Editing a nanobody against a ChrR-like cupin

Target, a bacterial ChrR-like cupin domain-containing protein: MNAISVNVNDMKWSGASGYPTGTEEKVLSMGGGIAPRTTLLRLPPGWKMDSHSHRFTELHYVLEGQVESQGQKYPVGTFRVIPKGVDHGPFGSEAGAIVLVVWCSLAEEAD

Starting nanobody: QVQLQESGGGLVQAGGSLRLSCAASGSTLSNPDTGWYRQAPGKEREQVAGIYNRTFLLYADSVKGRFTISRDNDTVYLQMNSLKPEDTAVYYCAAVDPDPDDYGGFGGYWGQGTQVTVSS

The two are predicted to dock like this:
């Protein structure tokens, strides 16, 4: 078993499909295989995203800045587990943020 | 539905080269992340190379400098040089396309695989 290694400083930010305009990403693991999809998301200042649900449980870790939702603030160092199938949000980021996001498989979580 | 088909595998002596191709048919994927994986008998499937965000190339440590992933429109290639017996495996291409109705979601597609055998 060989490791795959990336240094995010060697990558460029790209537009993040499926997110509000101005959201950018760096893809660290593509998903769909032996490891979950994993990205860095860059949220510009004033970022907003409506409430939504999704088919995968998401793990979020705030690396820079702060995320806000429903009166709660999630600064650097905040780790959140956001269950699949549950509406969450709306989200905002007044100052902007960088968030590590991991999408978990349903089958592995059930067992 | 998207279907992926690998080709270009075969038997080659150590030190030799092979070029694998992965063609997509059916529905068109919008801007997929793509990769090559391999699985040797009795071992887990592992990622060998990837193209993320159309332009970022990455490789497993054991193949850096020997393998090159590339894409020409909807065909993904893996150029494998300086092959070693340890590279013997079934090679699979994979593509992941974000689910347009689920922010940050995605689906995964796999080919059927092509055998690469590197003899001593």
């Amino acid at each position: 078993m060989n490791a795959i290694s990336v240094n995010v400083n060697d990558m460029k930010w790209s537009g993040a499909s499926g997110y509000p305009t101005g959201t950018e990403e760096k893809v660290l693991s593509m998903g769909g295989g032996i490891a979950p999809r994993t990205t860095l998301l860059r949220l510009p200042p004033g970022w907003k995203m409506d409430s939504h649900s999704h088919r995968f449980t998401e793990l979020h870790y705030v690396l820079e800045g702060q995320v806000e939702s429903q009166g709660q603030k999630y600064p650097v160092g905040t780790f959140r587990v956001i269950p699949k199938g549950v509406d969450h949000g709306p989200f905002g980021s007044e100052a902007g943020a960088i968030v590590l996001v991991v999408w978990c498989s349903l089958a592995e979580e059930a067992d | 539905q998207v279907q992926l088909q690998e080709s270009g595998g075969g038997l080659v002596q150590a030190g030799g080269s092979l070029r694998l191709s992965c063609a997509a048919s059916g529905s068109t994927l919008s801007n997929p992340d793509t990769g090559w994986y391999r699985q040797a008998p009795g071992k887990e499937r592992e990622q060998v190379a990837g193209i993320y965000n159309r332009t970022f190339l990455l490789y497993a440590d054991s193949v850096k400098g020997r393998f090159t992933i590339s894409r020409d429109n909807d065909t993904v290639y893996l150029q494998m040089n300086s092959l070693k017996p340890e590279d013997t495996a079934v090679y699979y291409c994979a593509a992941v396309d974000p689910d347009p109705d689920d922010y940050g979601g995605f689906g995964g597609y796999w080919g059927q695989g092509t055998q690469v055998t590197v003899s001593s």

Numbering is sequential along each chain, rather than by an antibody scheme. The nanobody's CDR2 and nearby framework lie along the target's N-terminal stretch and the strand around Val27, while CDR3 reaches target Tyr19, His52, Arg55 and Trp103. Nothing here is measured: every structure and effect is a prediction. Each trial edits the template, the best nanobody so far.

1. Problem: What does G104A/G105V/F106L do in CDR3? Solution: Computed binding goes down. Binder Gly104 loses its backbone hydrogen bond to target Trp103, and Leu106 gives up the phenylalanine's packing against target Arg37 and Trp103. The new side chains only graze the target, which probably cannot repay those losses.

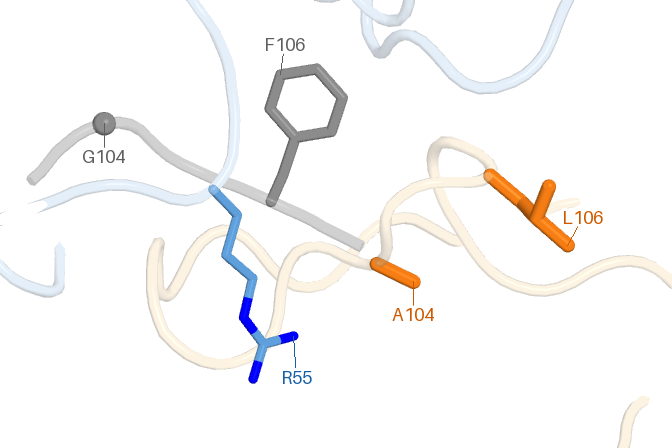
F106L and G104A near target Arg55, with the old binder overlaid on the new pose, old side chains gray, new ones orange and target residues blue. The close-ups each come from a single predicted structure, whose polar contacts are dashed; a bond that most other predictions lack is treated as absent in the text.

2. Problem: How does L58E/Y59N/D102T fare? Solution: Predicted binding is sharply reduced, and no reliable pose emerges. In the template, Leu58 rests against target Ile4 and Val6, while Tyr59 and Asp102 make only glancing contact. A charge beside that greasy pair is a plausible culprit, though not an isolated one.

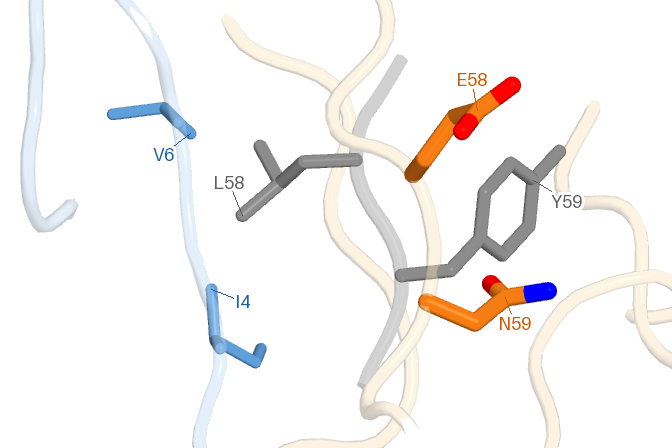
L58E and Y59N by target Ile4 and Val6, with the variant overlaid on the earlier pose.

3. Problem: What about Y52F/D102N? Solution: The pair is expected to hurt badly, leaving the complex uncertain. Binder Tyr52 lies across target Val27 through Met30 and hydrogen-bonds to the Met30 backbone. Phenylalanine keeps the ring but lacks the hydroxyl, which may matter more than the edit at the peripheral Asp102.

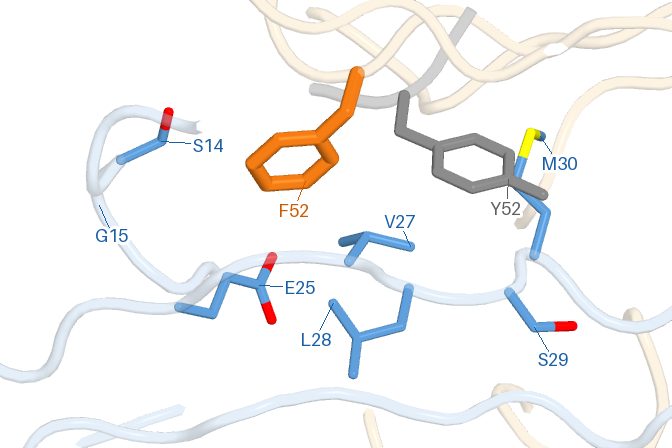
Y52F beside target Val27, Leu28, Ser29 and Met30.

4. Problem: Where does F56N/G105D lead? Solution: Predicted binding is essentially unchanged. Binder position 56 trades packing on target Val6, Asp10 and Met11 for a hydrogen bond to Ser14, and Asp105 settles against the target's own Phe56. The pose shifts, with binder Tyr37 moving from target Met30 to Gly31 and Gly32. Gains and losses appear to cancel.

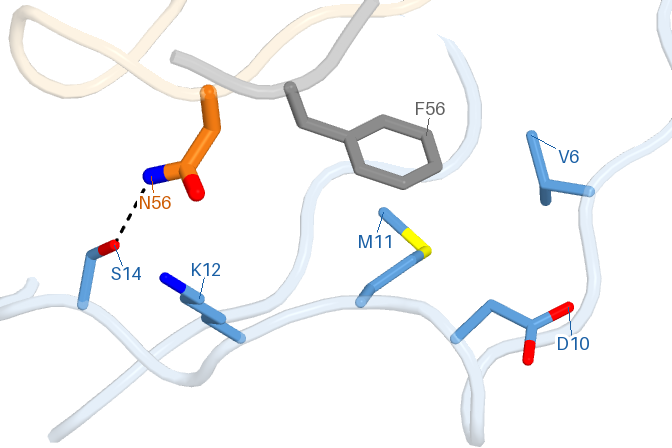
F56N among target Val6, Asp10, Met11 and Ser14.

5. Problem: What follows from F56Y/D102N? Solution: These edits are predicted to be harmless, with no clear gain. Binder Tyr56 covers the same three target residues as phenylalanine, and Asn102 stays marginal. Since D102N is tolerated here, Y52F becomes the likelier cause of the drop in trial 3.

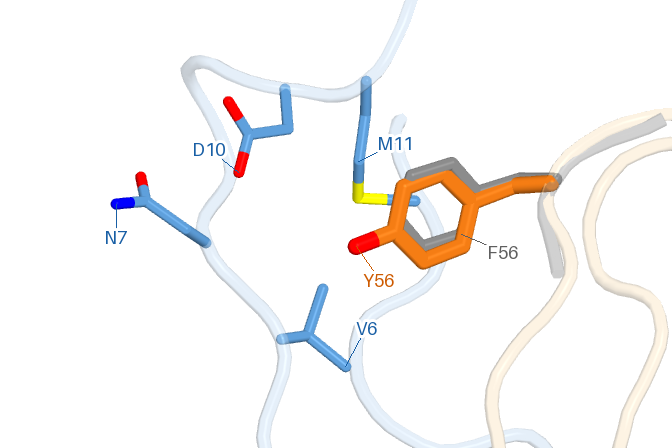
F56Y against target Val6, Asp10 and Met11.

6. Problem: How does the nanobody respond to D33N/T34Y/G105A? Solution: Computed binding falls steeply, with no trustworthy pose. The template's Asp33 touches target Val27 and forms a salt bridge with Arg37, which neutral asparagine cannot reproduce. Tyrosine also adds bulk where binder Thr34 skims target Met30. Either could contribute.

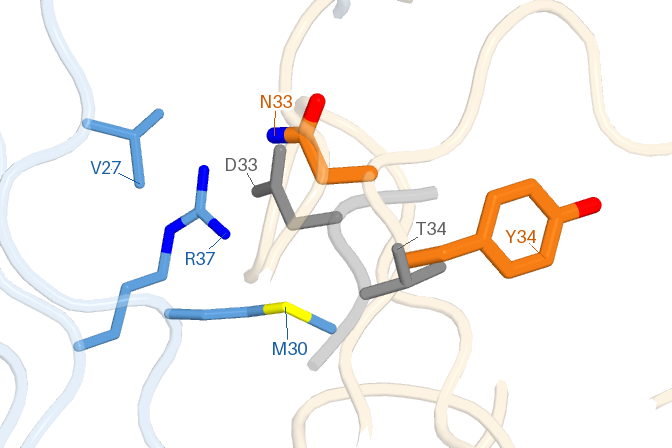
D33N and T34Y near target Val27, Met30 and Arg37.

7. Problem: What is the effect of G35R/Y52F? Solution: It is predicted to be very harmful, and the binder's placement becomes unclear. Binder Tyr52 again loses its hydroxyl, while a long, charged arginine replaces Gly35 close to target Met30. Crowding may compound the missing hydrogen bond.

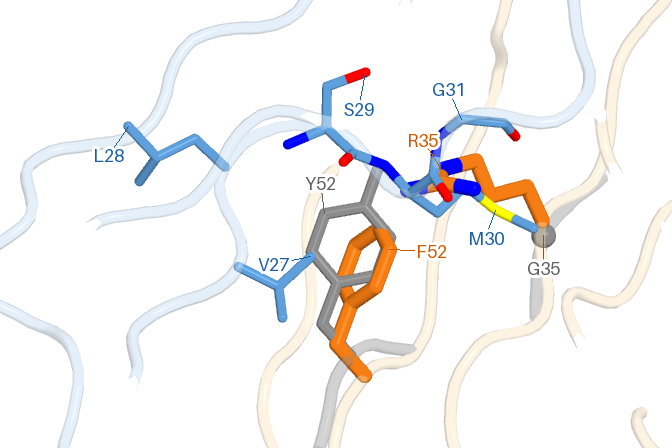
Y52F and G35R along target Val27 to Gly31, with the variant overlaid on the earlier pose.

8. Problem: And G35Y/G105Y? Solution: Predicted binding is greatly reduced, without a dependable pose. Binder Gly35 just brushes target Met30, and Gly105 has no lasting contact, so no major interaction is directly removed. The rings may not fit, or the backbone may need glycine's flexibility.

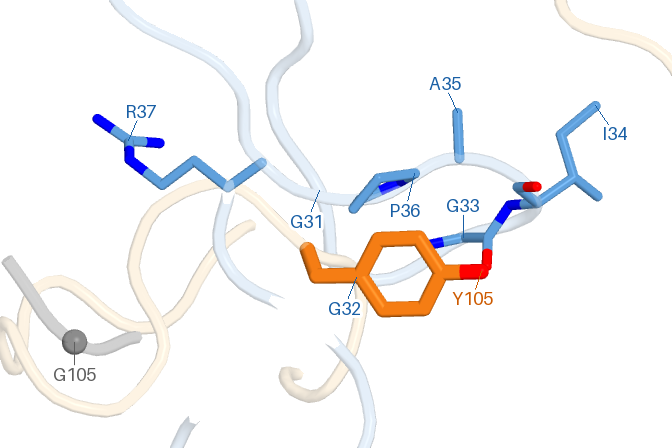
G105Y with target Gly31 to Arg37, the variant overlaid on the earlier pose.

9. Problem: What comes of N53H/L58F in CDR2? Solution: Computed binding goes far down, and the model finds no convincing arrangement. Binder Asn53 normally sits against target Val27, and Leu58 against Ile4 and Val6. Both replacements are larger, rigid rings, so shape may count here as well as hydrophobicity.

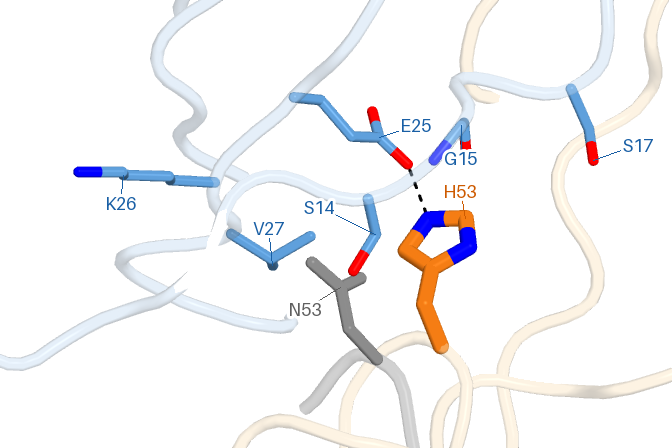
N53H near target Ser14, Glu25 and Val27.

10. Problem: How does A95L/D99Y turn out? Solution: It is expected to hurt a great deal, and the pose is unresolved. Tyrosine cannot make binder Asp99's salt bridge with target Arg55, while leucine enlarges Ala95 at the edge of target Met30. Lost charge pairing and crowding are both plausible causes.

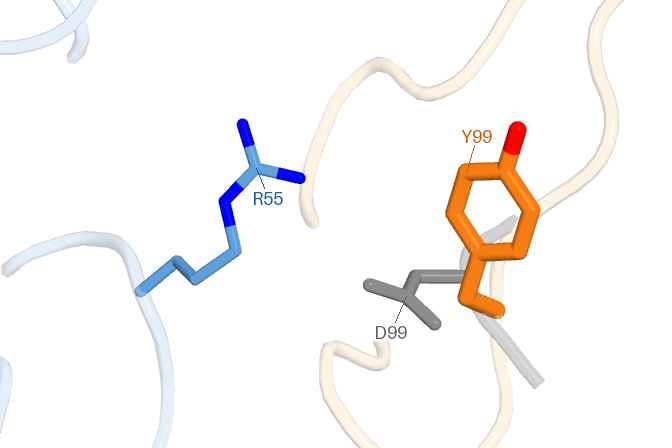
D99Y beside target Arg55.

11. Problem: What happens with R54G/L58V/G108T? Solution: Computed binding goes up substantially, and this becomes the template. Binder Val58 keeps the contact with target Ile4 and Val6, position 54 still has no steady partner, and position 108 still grazes target Gly32. Elsewhere, binder Tyr37 gains a hydrogen bond to the target's Gly31 backbone and contact with Gly33, and binder Glu44 meets target Ile34, although binder Trp110 loses its hydrogen bond to Gly32. The framework may sit better, but the edited residues' own contacts do not explain the gain.

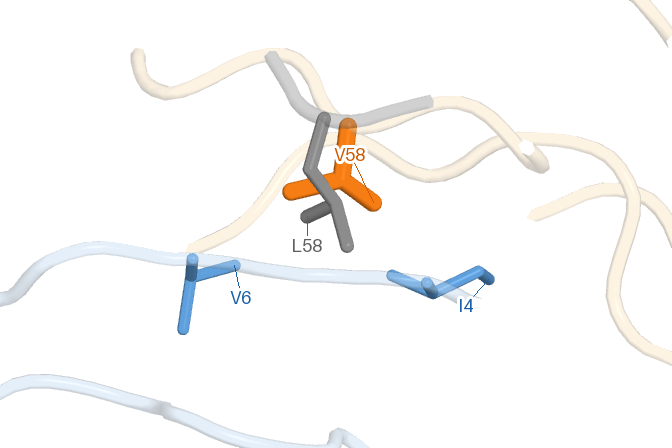
L58V against target Ile4 and Val6.

12. Problem: What does V58P/Y103N do to the new template? Solution: Predicted binding is heavily reduced. Binder Tyr103 nestles among target Gly18, Tyr19, Pro20, Met49 and His52, a patch that the small asparagine hardly reaches. Pro58 still touches target Ile4 and Val6, but the pose moves and binder Tyr52 leaves target Ser29 and Met30. Both the lost ring and proline's backbone constraint could be responsible.

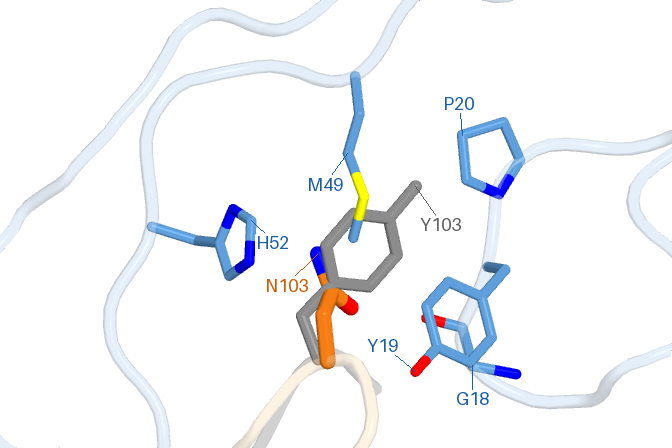
Y103N among target Gly18, Tyr19, Pro20, Met49 and His52.

13. Problem: How about Y59G/D99L/Y109I? Solution: The set is predicted to be strongly harmful. Binder Leu99 lies against target Arg55 but cannot form the salt bridge, echoing trial 10. Positions 59 and 109 have little or no target contact before or after, though losing their tyrosines could unsettle the nanobody itself.

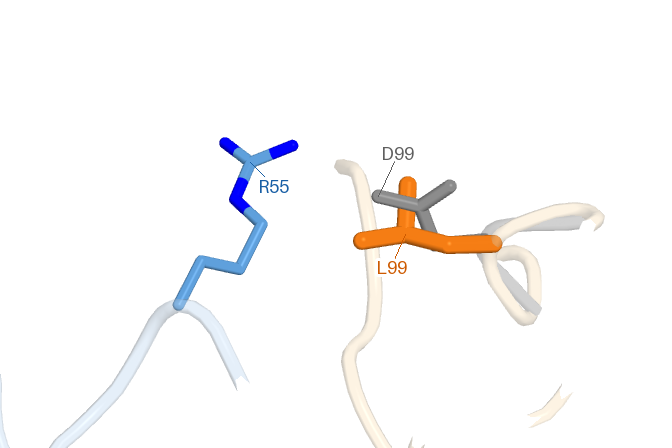
D99L beside target Arg55.

14. Problem: What results from F56R/F106L? Solution: Computed binding drops sharply, and no pose is credible. Arginine brings a positive charge to the binder position facing target Val6, Asp10 and Met11. Leucine removes the ring that binder Phe106 sets against target Arg37, Phe56 and Trp103, and may cover those flat groups less well.

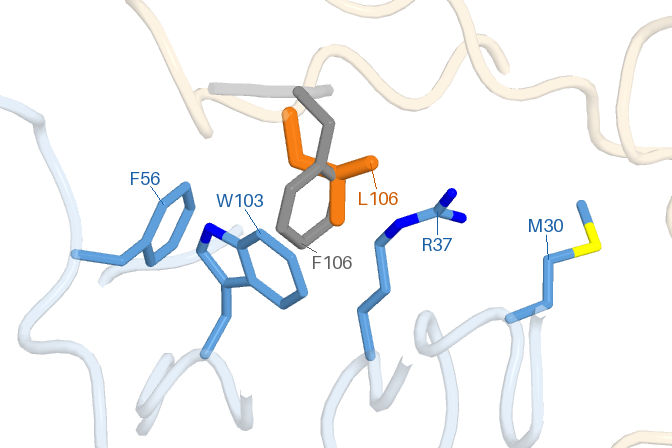
F106L near target Met30, Arg37, Phe56 and Trp103.

15. Problem: Where does G35V/Y52N/F106S leave the design? Solution: Predicted binding is much reduced, with the complex poorly defined. Small polar residues replace binder Tyr52, on target Val27 through Met30, and binder Phe106, by target Arg37 and Trp103. Valine also adds bulk near target Met30. Any of the three could matter.

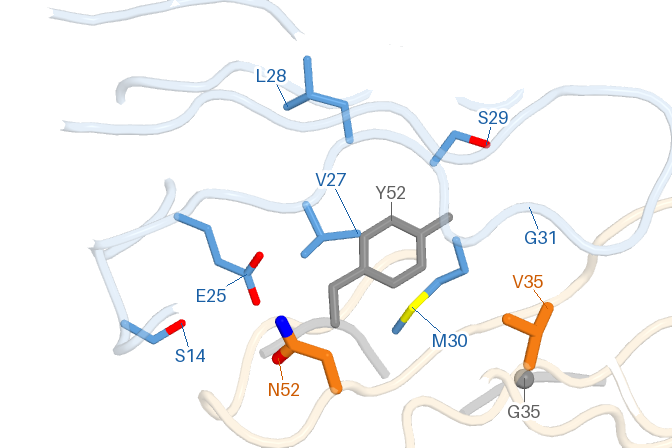
Y52N and G35V along target Val27 to Gly31.

16. Problem: What does G104N/F106I bring? Solution: It is expected to hurt. Binder Asn104 touches target Phe56 but loses this template's backbone hydrogen bond to target Gly18, and Ile106 finds no steady partner. The salt bridge from binder Asp99 to target Arg55 also disappears, suggesting a wider disturbance of CDR3.

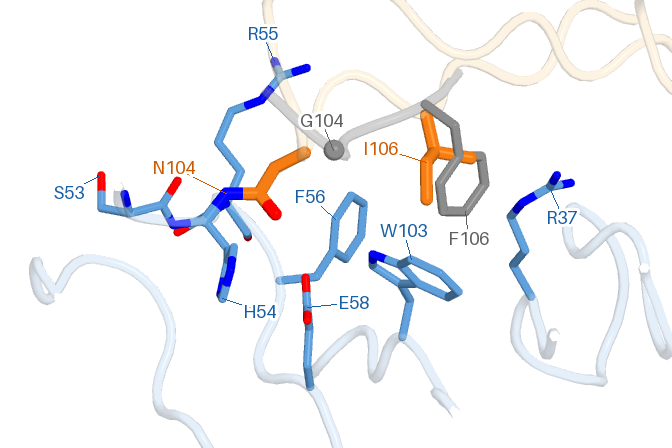
G104N and F106I near target Arg37, Arg55, Phe56 and Trp103, with the old binder overlaid on the new pose.

17. Problem: What is the outcome of N53S/G105D? Solution: Predicted binding is improved, and both edits join the template. Binder Ser53 gives up asparagine's contact with target Ser14 and its hydrogen bond to the Val27 backbone. Asp105, however, packs against target His54 and Arg55, forming a salt bridge and a hydrogen bond to the Arg55 backbone. That probably drives the gain, though G105D is never tested alone and brings no net benefit in trial 4's different setting.

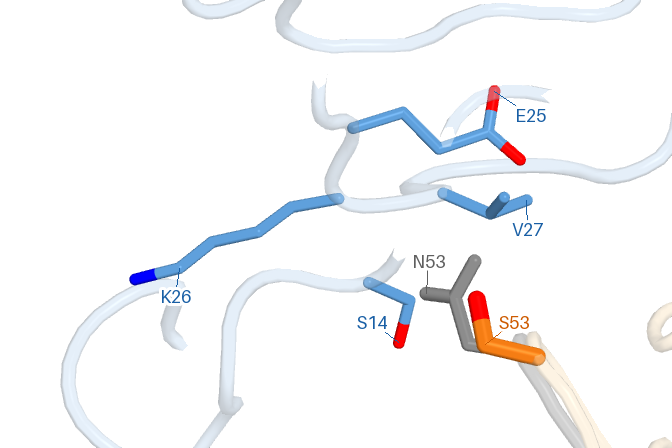
N53S near target Ser14, Glu25 and Val27.

The best design carries N53S/R54G/L58V/G105D/G108T, with a confidently modelled interface and computed binding far above the start.

Final nanobody: QVQLQESGGGLVQAGGSLRLSCAASGSTLSNPDTGWYRQAPGKEREQVAGIYSGTFLVYADSVKGRFTISRDNDTVYLQMNSLKPEDTAVYYCAAVDPDPDDYGDFGTYWGQGTQVTVSS

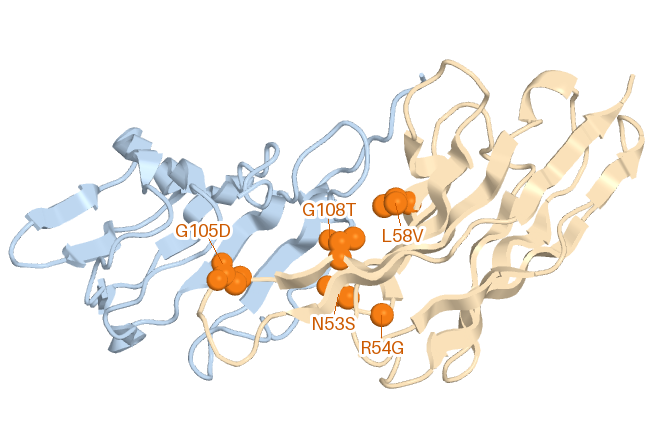
The final complex, with the target pale blue, the binder pale orange and side chains that differ from the start as orange spheres.

What does this target want? The predictions favor acidic side chains facing its arginines: binder Asp33 at Arg37, and Asp99 and Asp105 at Arg55. They also favor three binder rings: Tyr52 across target Val27 to Met30, Tyr103 by target Tyr19, Pro20, Met49 and His52, and Phe106 against target Arg37, Phe56 and Trp103. Target Ile4 and Val6 appear to suit a compact aliphatic residue such as valine at binder position 58. Position 56 is more forgiving, accepting phenylalanine, tyrosine or, with a shifted pose, asparagine. The framework contributes too, with binder Tyr37 on the target's Met30 to Gly33 loop and binder Glu46 and Ser62 bonding to target Asn2.

The predictions argue against removing those charges or rings, enlarging binder Gly35 or Gly104, or placing glutamate, phenylalanine or proline at position 58. Because every trial combines edits, these preferences remain inferences about single positions.